Researcher: Which surface does this nanobody cover on its target, a DNA-binding protein from Neisseria?

The target sequence is MRRQAIDFKPLPYPQTPETAAAWFRKHGVCKAHWARYFGFERTVVEHLLRGKLKGNYGQSHEAAVKLGLKESV

The starting nanobody is QVQLQESGGGLVQAGGSLRLSCAVSGISVSIANTYWYRQAPGKQRELVAIIDDDGDPHYADSAKGRFTISRDNTKNTVYLQMDNLKPEDTAVYYCNADRRRGSYWGQGTQVTVSS

This is the structural model for those sequences.
Amino acid sequence: MRRQAIDFKPLPYPQTPETAAAWFRKHGVCKAHWARYFGFERTVVEHLLRGKLKGNYGQSHEAAVKLGLKESV
Amino acid sequence: QVQLQESGGGLVQAGGSLRLSCAVSGISVSIANTYWYRQAPGKQRELVAIIDDDGDPHYADSAKGRFTISRDNTKNTVYLQMDNLKPEDTAVYYCNADRRRGSYWGQGTQVTVSS
């Protein structure tokens, strides 16, 4: 069973790392579960939200788009 | 095409050190994120460390303070320095390169830590 009890949503573009991190607190959404739902490593999501990872390639770019940090193209 | 070749695994006593290498061909490590994962028998594969396209390291909690990821752009090789090894670190270690299109994996190298 891979389905989550809650359907998680991408964040709307545009976001900064700070506003995206606040979104999780405001909506009571667990970052780890959000990451798992979309198929991302927790470390990738957390480091994007801390502004430590740029999100230029592969999984990090896909996660940055879902976090609203980068526009989908 | 794109190939990743891990090396440097082996048998080591607890408290010892190993340096793993991931030699990359077909793409530059400077236009990819490179990951080290590990998988112990009967366990799910877990992320250990990331080195991003700028060369900045990022660590999973299990690796912090003992492992160091680095790369050498002239050799197109990514390294994982593992210090103060424990039996719990016994696993097959895999490197993975993520670029804008495509994700590429090596075959893995066995690390065995005995007491």

Modeller: It covers target T43, H47, Q59 and S60 in helices, and E41, K52 to K54 and N56 to G58 in loops. Numbering is sequential along each chain, with no antibody scheme. All structures and effects here are computed, and none is measured in a lab.

Researcher: Each mutant is built on the best design so far and compared with it. What does Y59V do to binding?

Modeller: It greatly weakens predicted binding. Binder Y59, in CDR2, only grazes target T43 and H47, yet with valine there is no reliable pose. Such light contacts don't explain the loss; the ring may support the nanobody's own structure.

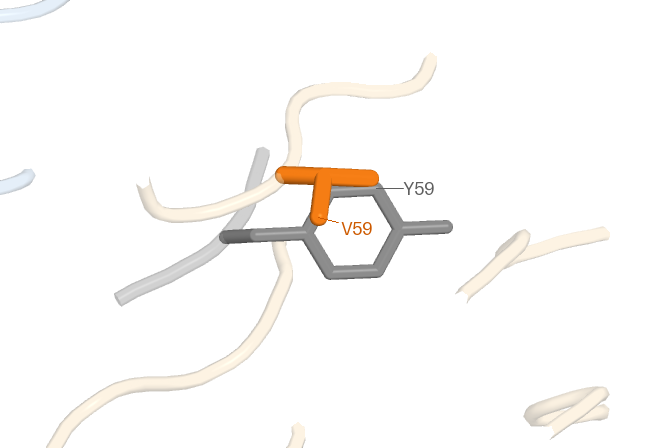
Binder edit Y59V, with the old side chain gray and the new one orange; target residues, blue in close-ups, are too distant to be drawn here. Only one of the repeated predictions is pictured each time, with dashes for its possible hydrogen bonds; the text follows the consensus of the predictions, so the two can differ.

Researcher: True or false: H58F+D98E would cost some binding.

Modeller: False; it gains predicted binding, and both edits are kept. In CDR2, phenylalanine gives up histidine's hydrogen bond to target H47 but still packs against H47, K52 and L53. In CDR3, glutamate keeps aspartate's contact with target G58 and its hydrogen bond to the Q59 backbone. A greasier ring or a longer reach could help, but this mutant cannot separate them.

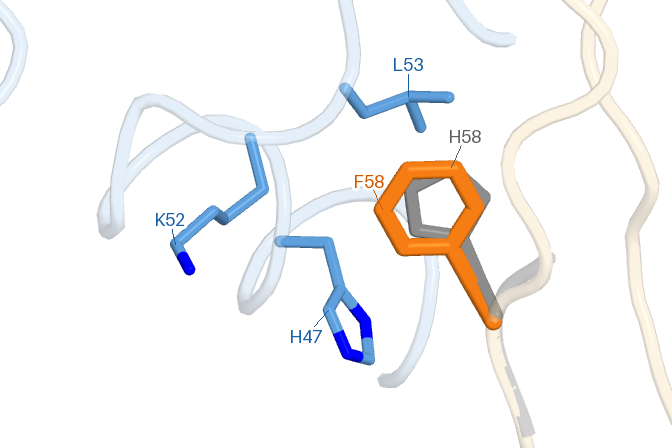
Binder edit H58F with target H47, K52 and L53.

Researcher: Characterise the effect of I31R+R99S.

Modeller: Favourable: predicted binding improves, and both carry forward. Position 31 in CDR1 brushes target Y57 before and after. Position 99 in CDR3 loses a backbone-to-backbone hydrogen bond with target G58, and the serine just skims Y57. These contacts don't account for the gain.

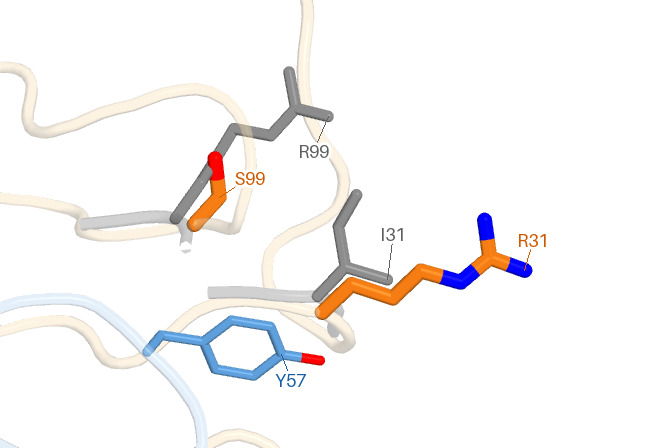
Binder edits I31R and R99S with target Y57.

Researcher: Does R100F disrupt association with the target?

Modeller: No, predicted association is essentially unaffected. Arginine and phenylalanine at this CDR3 position both lie against target Y57, so the charge seems dispensable. R100 stays.

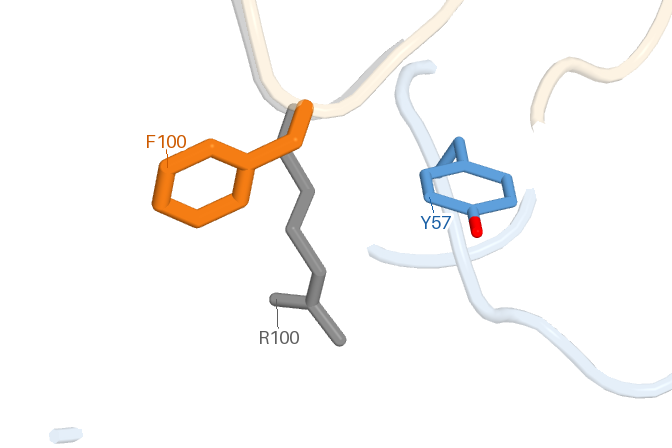
Binder edit R100F with target Y57.

Researcher: Should the F58W mutant bind worse than the best design so far?

Modeller: Yes, far worse in the prediction. Binder F58 fits against target H47, K52 and L53, whereas tryptophan yields no convincing placement. Its double ring is probably too bulky for that spot.

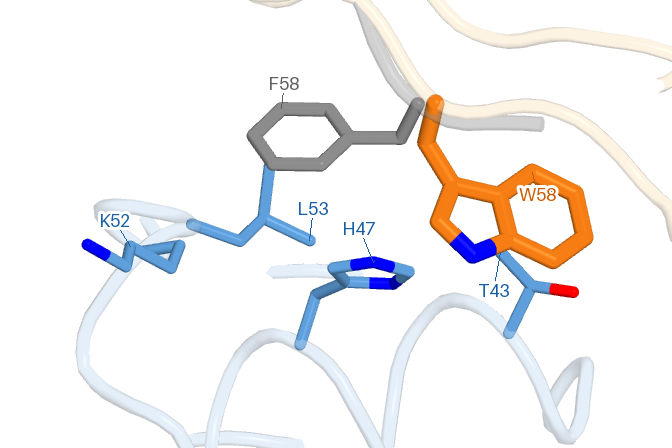
Binder edit F58W laid onto the earlier design's pose, with target T43, H47, K52 and L53.

Researcher: Could N33K cost the binder some grip?

Modeller: No, the modelled grip tightens, and K33 is adopted. This CDR1 asparagine hydrogen-bonds to target S60. Lysine instead bonds to target N56 and the K54 backbone, and packs against Y57. Its long chain and terminal amine seem well matched to that loop. New hydrogen bonds also link the binder's R31 backbone and D53 to target Y57, and binder D52 to the target's K54 backbone.

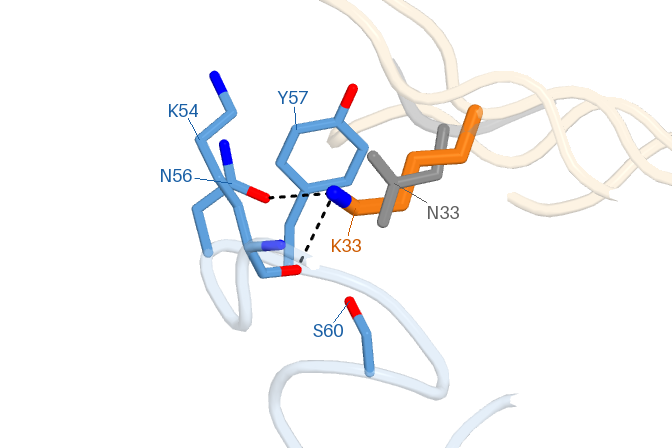
Binder edit N33K with target K54, N56, Y57 and S60.

Researcher: What does S30T do?

Modeller: Nothing notable; predicted binding holds steady, and S30 stays. Neither residue at this CDR1 position makes lasting contact with the target. Elsewhere, binder R100 gains a hydrogen bond to the target's N56 backbone, while binder D52 stops packing against target L53.

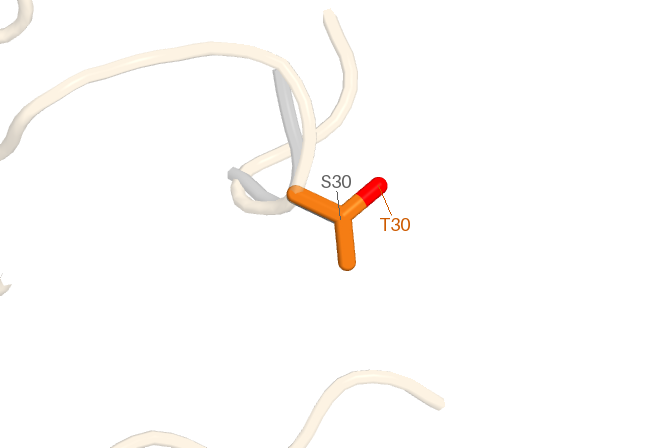
Binder edit S30T, with no target residue near enough to draw.

Researcher: True or false: A32G+Y59R would cost some binding.

Modeller: True, much predicted binding is lost. Binder position 32 in CDR1 still grazes target Y57, and position 59 still grazes T43 and H47. One like-charge pairing appears, binder D61 near target E46, and another disappears, binder K64 near target R50. None of this clearly explains the drop. Glycine may loosen CDR1, or the tyrosine may be missed, as with Y59V.

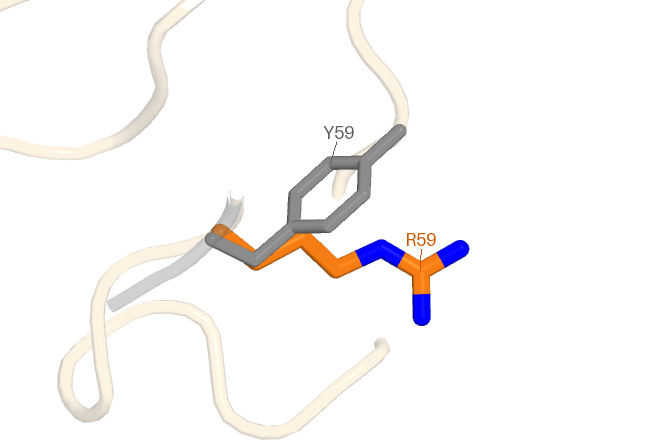
Binder edit Y59R, with no target residue near enough to draw.

Researcher: Characterise the effect of D54N+F58S.

Modeller: Very unfavourable: predicted binding suffers badly. In CDR2, neutral asparagine loses aspartate's salt bridge to target K54 and hardly meets it. Serine keeps only target H47 of phenylalanine's three partners. The pose shifts, and the binder's framework Y37 no longer packs against target E41. Either edit could be responsible.

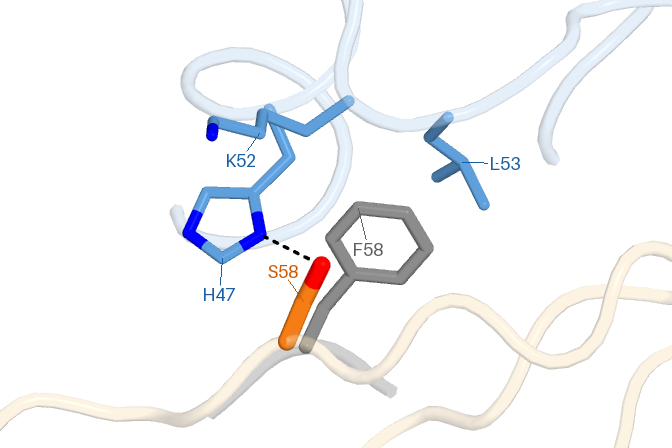
Binder edit F58S with target H47, K52 and L53.

Researcher: Does E98L disrupt association?

Modeller: Yes, predicted association is severely disrupted. Binder E98 rests against target G58 and Q59 and hydrogen-bonds to the Q59 backbone. Leucine's side chain cannot accept a hydrogen bond, which may be why no dependable pose emerges.

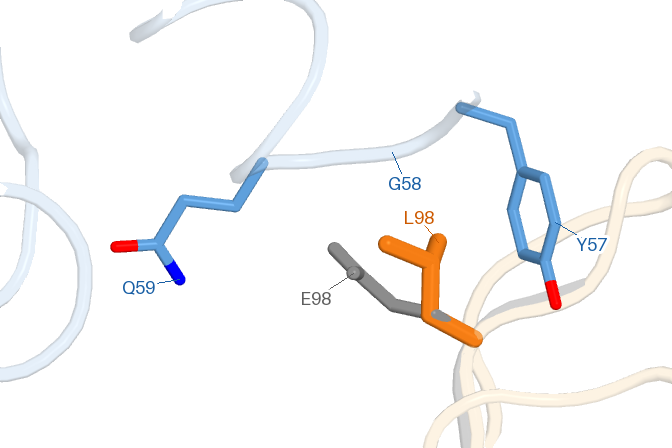
Binder edit E98L laid onto the earlier design's pose, with target Y57, G58 and Q59.

Researcher: Should F58H+E98D bind worse than the best design so far?

Modeller: Yes, it is predicted to be much worse. With phenylalanine against target H47, K52 and L53 and glutamate at G58 and Q59, the binder docks; with these two starting residues restored, its placement is uncertain. They did dock in the starting nanobody, so the later edits may rely on F58, E98 or both.

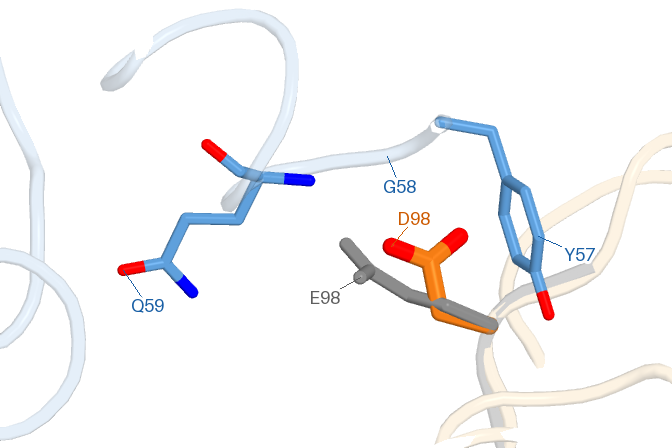
Binder edit E98D laid onto the earlier design's pose, with target Y57, G58 and Q59.

Researcher: Could K33N+D52V cost some grip?

Modeller: Yes, the modelled grip loosens sharply. Asparagine stays against target Y57 but lacks lysine's bonds to N56 and the K54 backbone. In CDR2, valine loses aspartate's bond to that same backbone and scarcely reaches target L53. Stripping both polar links from the loop is a plausible cause.

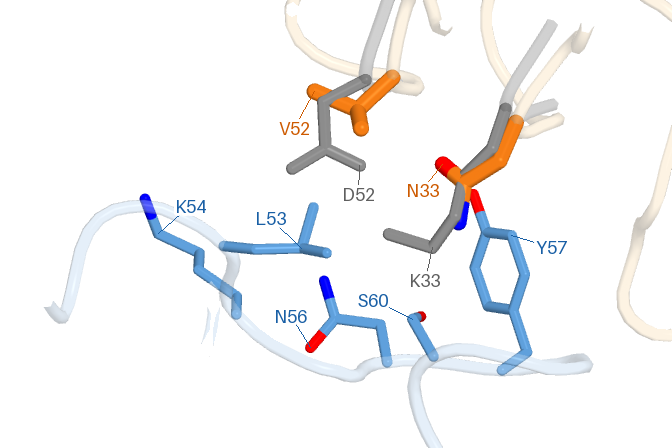
Binder edits K33N and D52V with target L53, K54, N56, Y57 and S60.

Researcher: What does R100K do?

Modeller: Little; predicted binding stays level, and R100 remains. Lysine packs against target Y57 as arginine and phenylalanine do, suggesting that several large side chains can serve.

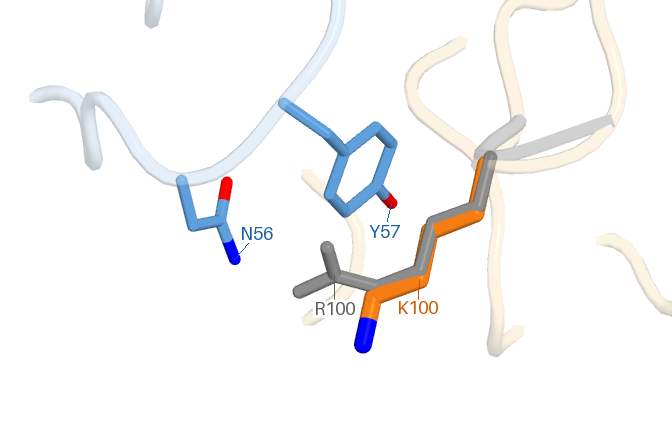
Binder edit R100K with target N56 and Y57.

Researcher: True or false: K33L would cost some binding.

Modeller: True, predicted binding falls. Leucine preserves the packing on target Y57 but has no amine to bond with N56 or the K54 backbone. Binder R31 and D52 also lose their hydrogen bonds to the loop, and D52 its packing on target L53. Lysine apparently offers more than a greasy stem.

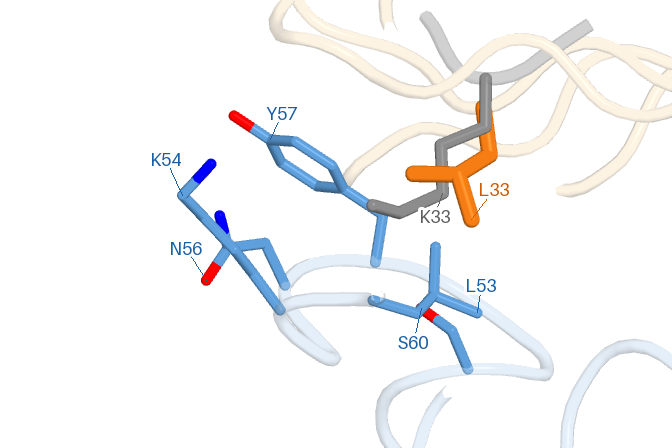
Binder edit K33L with target L53, K54, N56, Y57 and S60.

Researcher: Characterise the effect of K33N+E98S.

Modeller: Strongly unfavourable for predicted binding. Asparagine trades lysine's bonds for others to target S60 and the Y57 backbone. The short serine loses glutamate's bond to the target's Q59 backbone and only brushes Y57 and G58. Binder R31 and D52 lose their loop bonds again. A new salt bridge between binder D61 and target R42 evidently does not compensate.

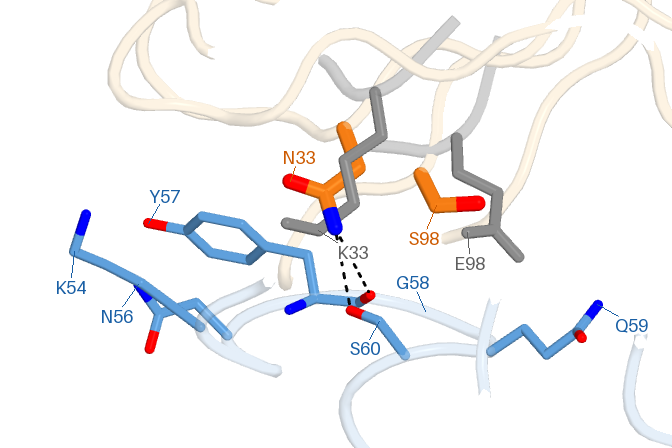
Binder edits K33N and E98S with target K54, N56, Y57, G58, Q59 and S60.

Researcher: Does F58T disrupt association?

Modeller: Yes, heavily, according to the prediction. Threonine still meets target H47 but loses K52 and L53, as serine did. This edit comes alone, so it gives firmer grounds to infer that a small polar residue cannot cover the patch.

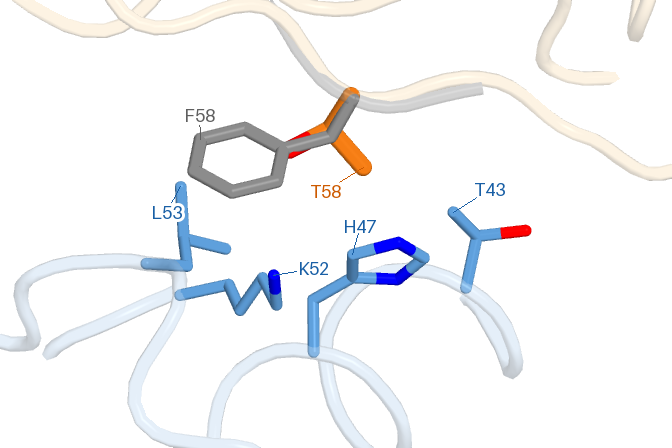
Binder edit F58T with target T43, H47, K52 and L53.

Researcher: Should D56S bind worse than the best design so far?

Modeller: No, it is predicted to bind better, and S56 is kept. Neither residue at this CDR2 position touches the target consistently, and binder D54 even loses its salt bridge to target K54. The contacts leave the gain unexplained, though removing a charge from an acid-rich CDR2 might ease repulsion within it.

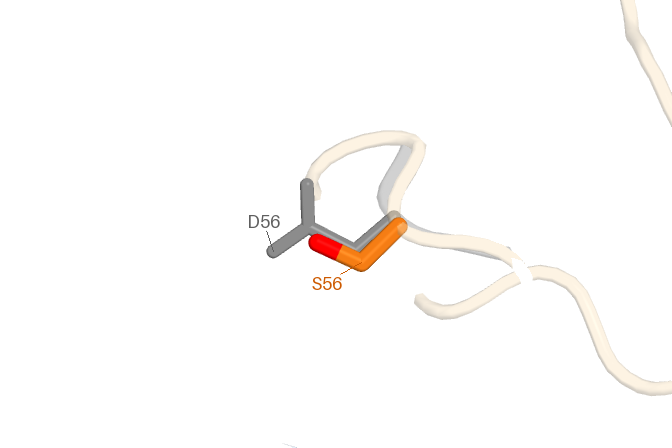
Binder edit D56S, with no target residue near enough to draw.

Researcher: Could Y35H+E98Q cost some grip?

Modeller: Yes, the modelled grip loosens drastically, leaving no trustworthy pose. Binder Y35, in CDR1, lightly touches target V44 and Q59, while E98 bonds to the Q59 backbone. Glutamine keeps glutamate's length without its charge, so charge may matter, but the smaller ring at 35 could equally be the cause.

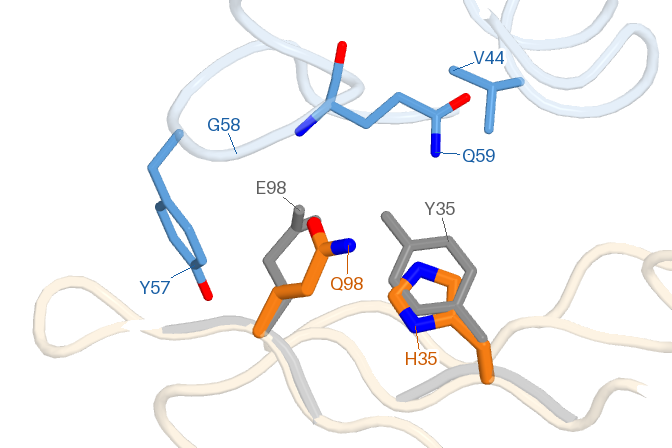
Binder edits Y35H and E98Q laid onto the earlier design's pose, with target V44, Y57, G58 and Q59.

Researcher: Which design is best overall?

Modeller: The one carrying I31R+N33K+D56S+H58F+D98E+R99S. It has a confidently modelled interface and is predicted to bind far better than the start.

Its sequence is QVQLQESGGGLVQAGGSLRLSCAVSGISVSRAKTYWYRQAPGKQRELVAIIDDDGSPFYADSAKGRFTISRDNTKNTVYLQMDNLKPEDTAVYYCNAESRRGSYWGQGTQVTVSS

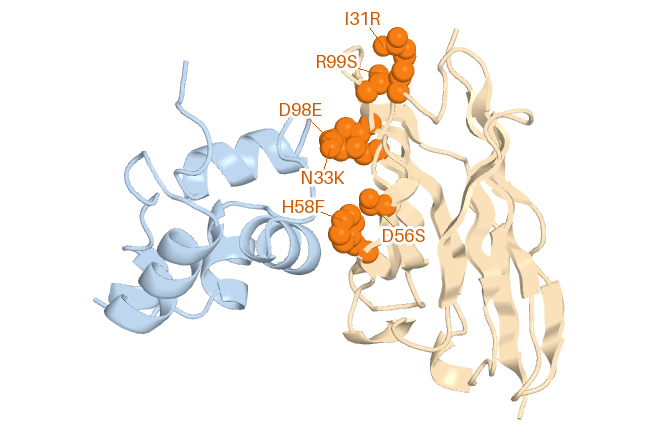
The final complex, with the target pale blue, the binder pale orange and side chains that differ from the start as orange spheres.

Researcher: What does this target want from a binder?

Modeller: The predictions favour polar partners for the target loop from K54 to Y57. Binder K33 supplies reach and an amine, doing better than asparagine or leucine. Around it, binder D52 bonds to the target's K54 backbone, and D53 forms a salt bridge with K54 and hydrogen bonds with N56 and Y57.

The target patch of H47, K52 and L53 favours phenylalanine at binder 58; tryptophan seems too large and threonine too small. The target's Q59 backbone favours a hydrogen-bond acceptor at binder 98, with glutamate the best supported. Framework Y37 and L47 cover target E41, with L47 also on T43, though neither is varied.

Binder 100 tolerates arginine, lysine or phenylalanine against target Y57, 30 accepts serine or threonine, and 56 prefers serine to aspartate. The predictions argue against leucine at binder 33 or 98, and against replacing binder Y59, however slight its contact with the target appears.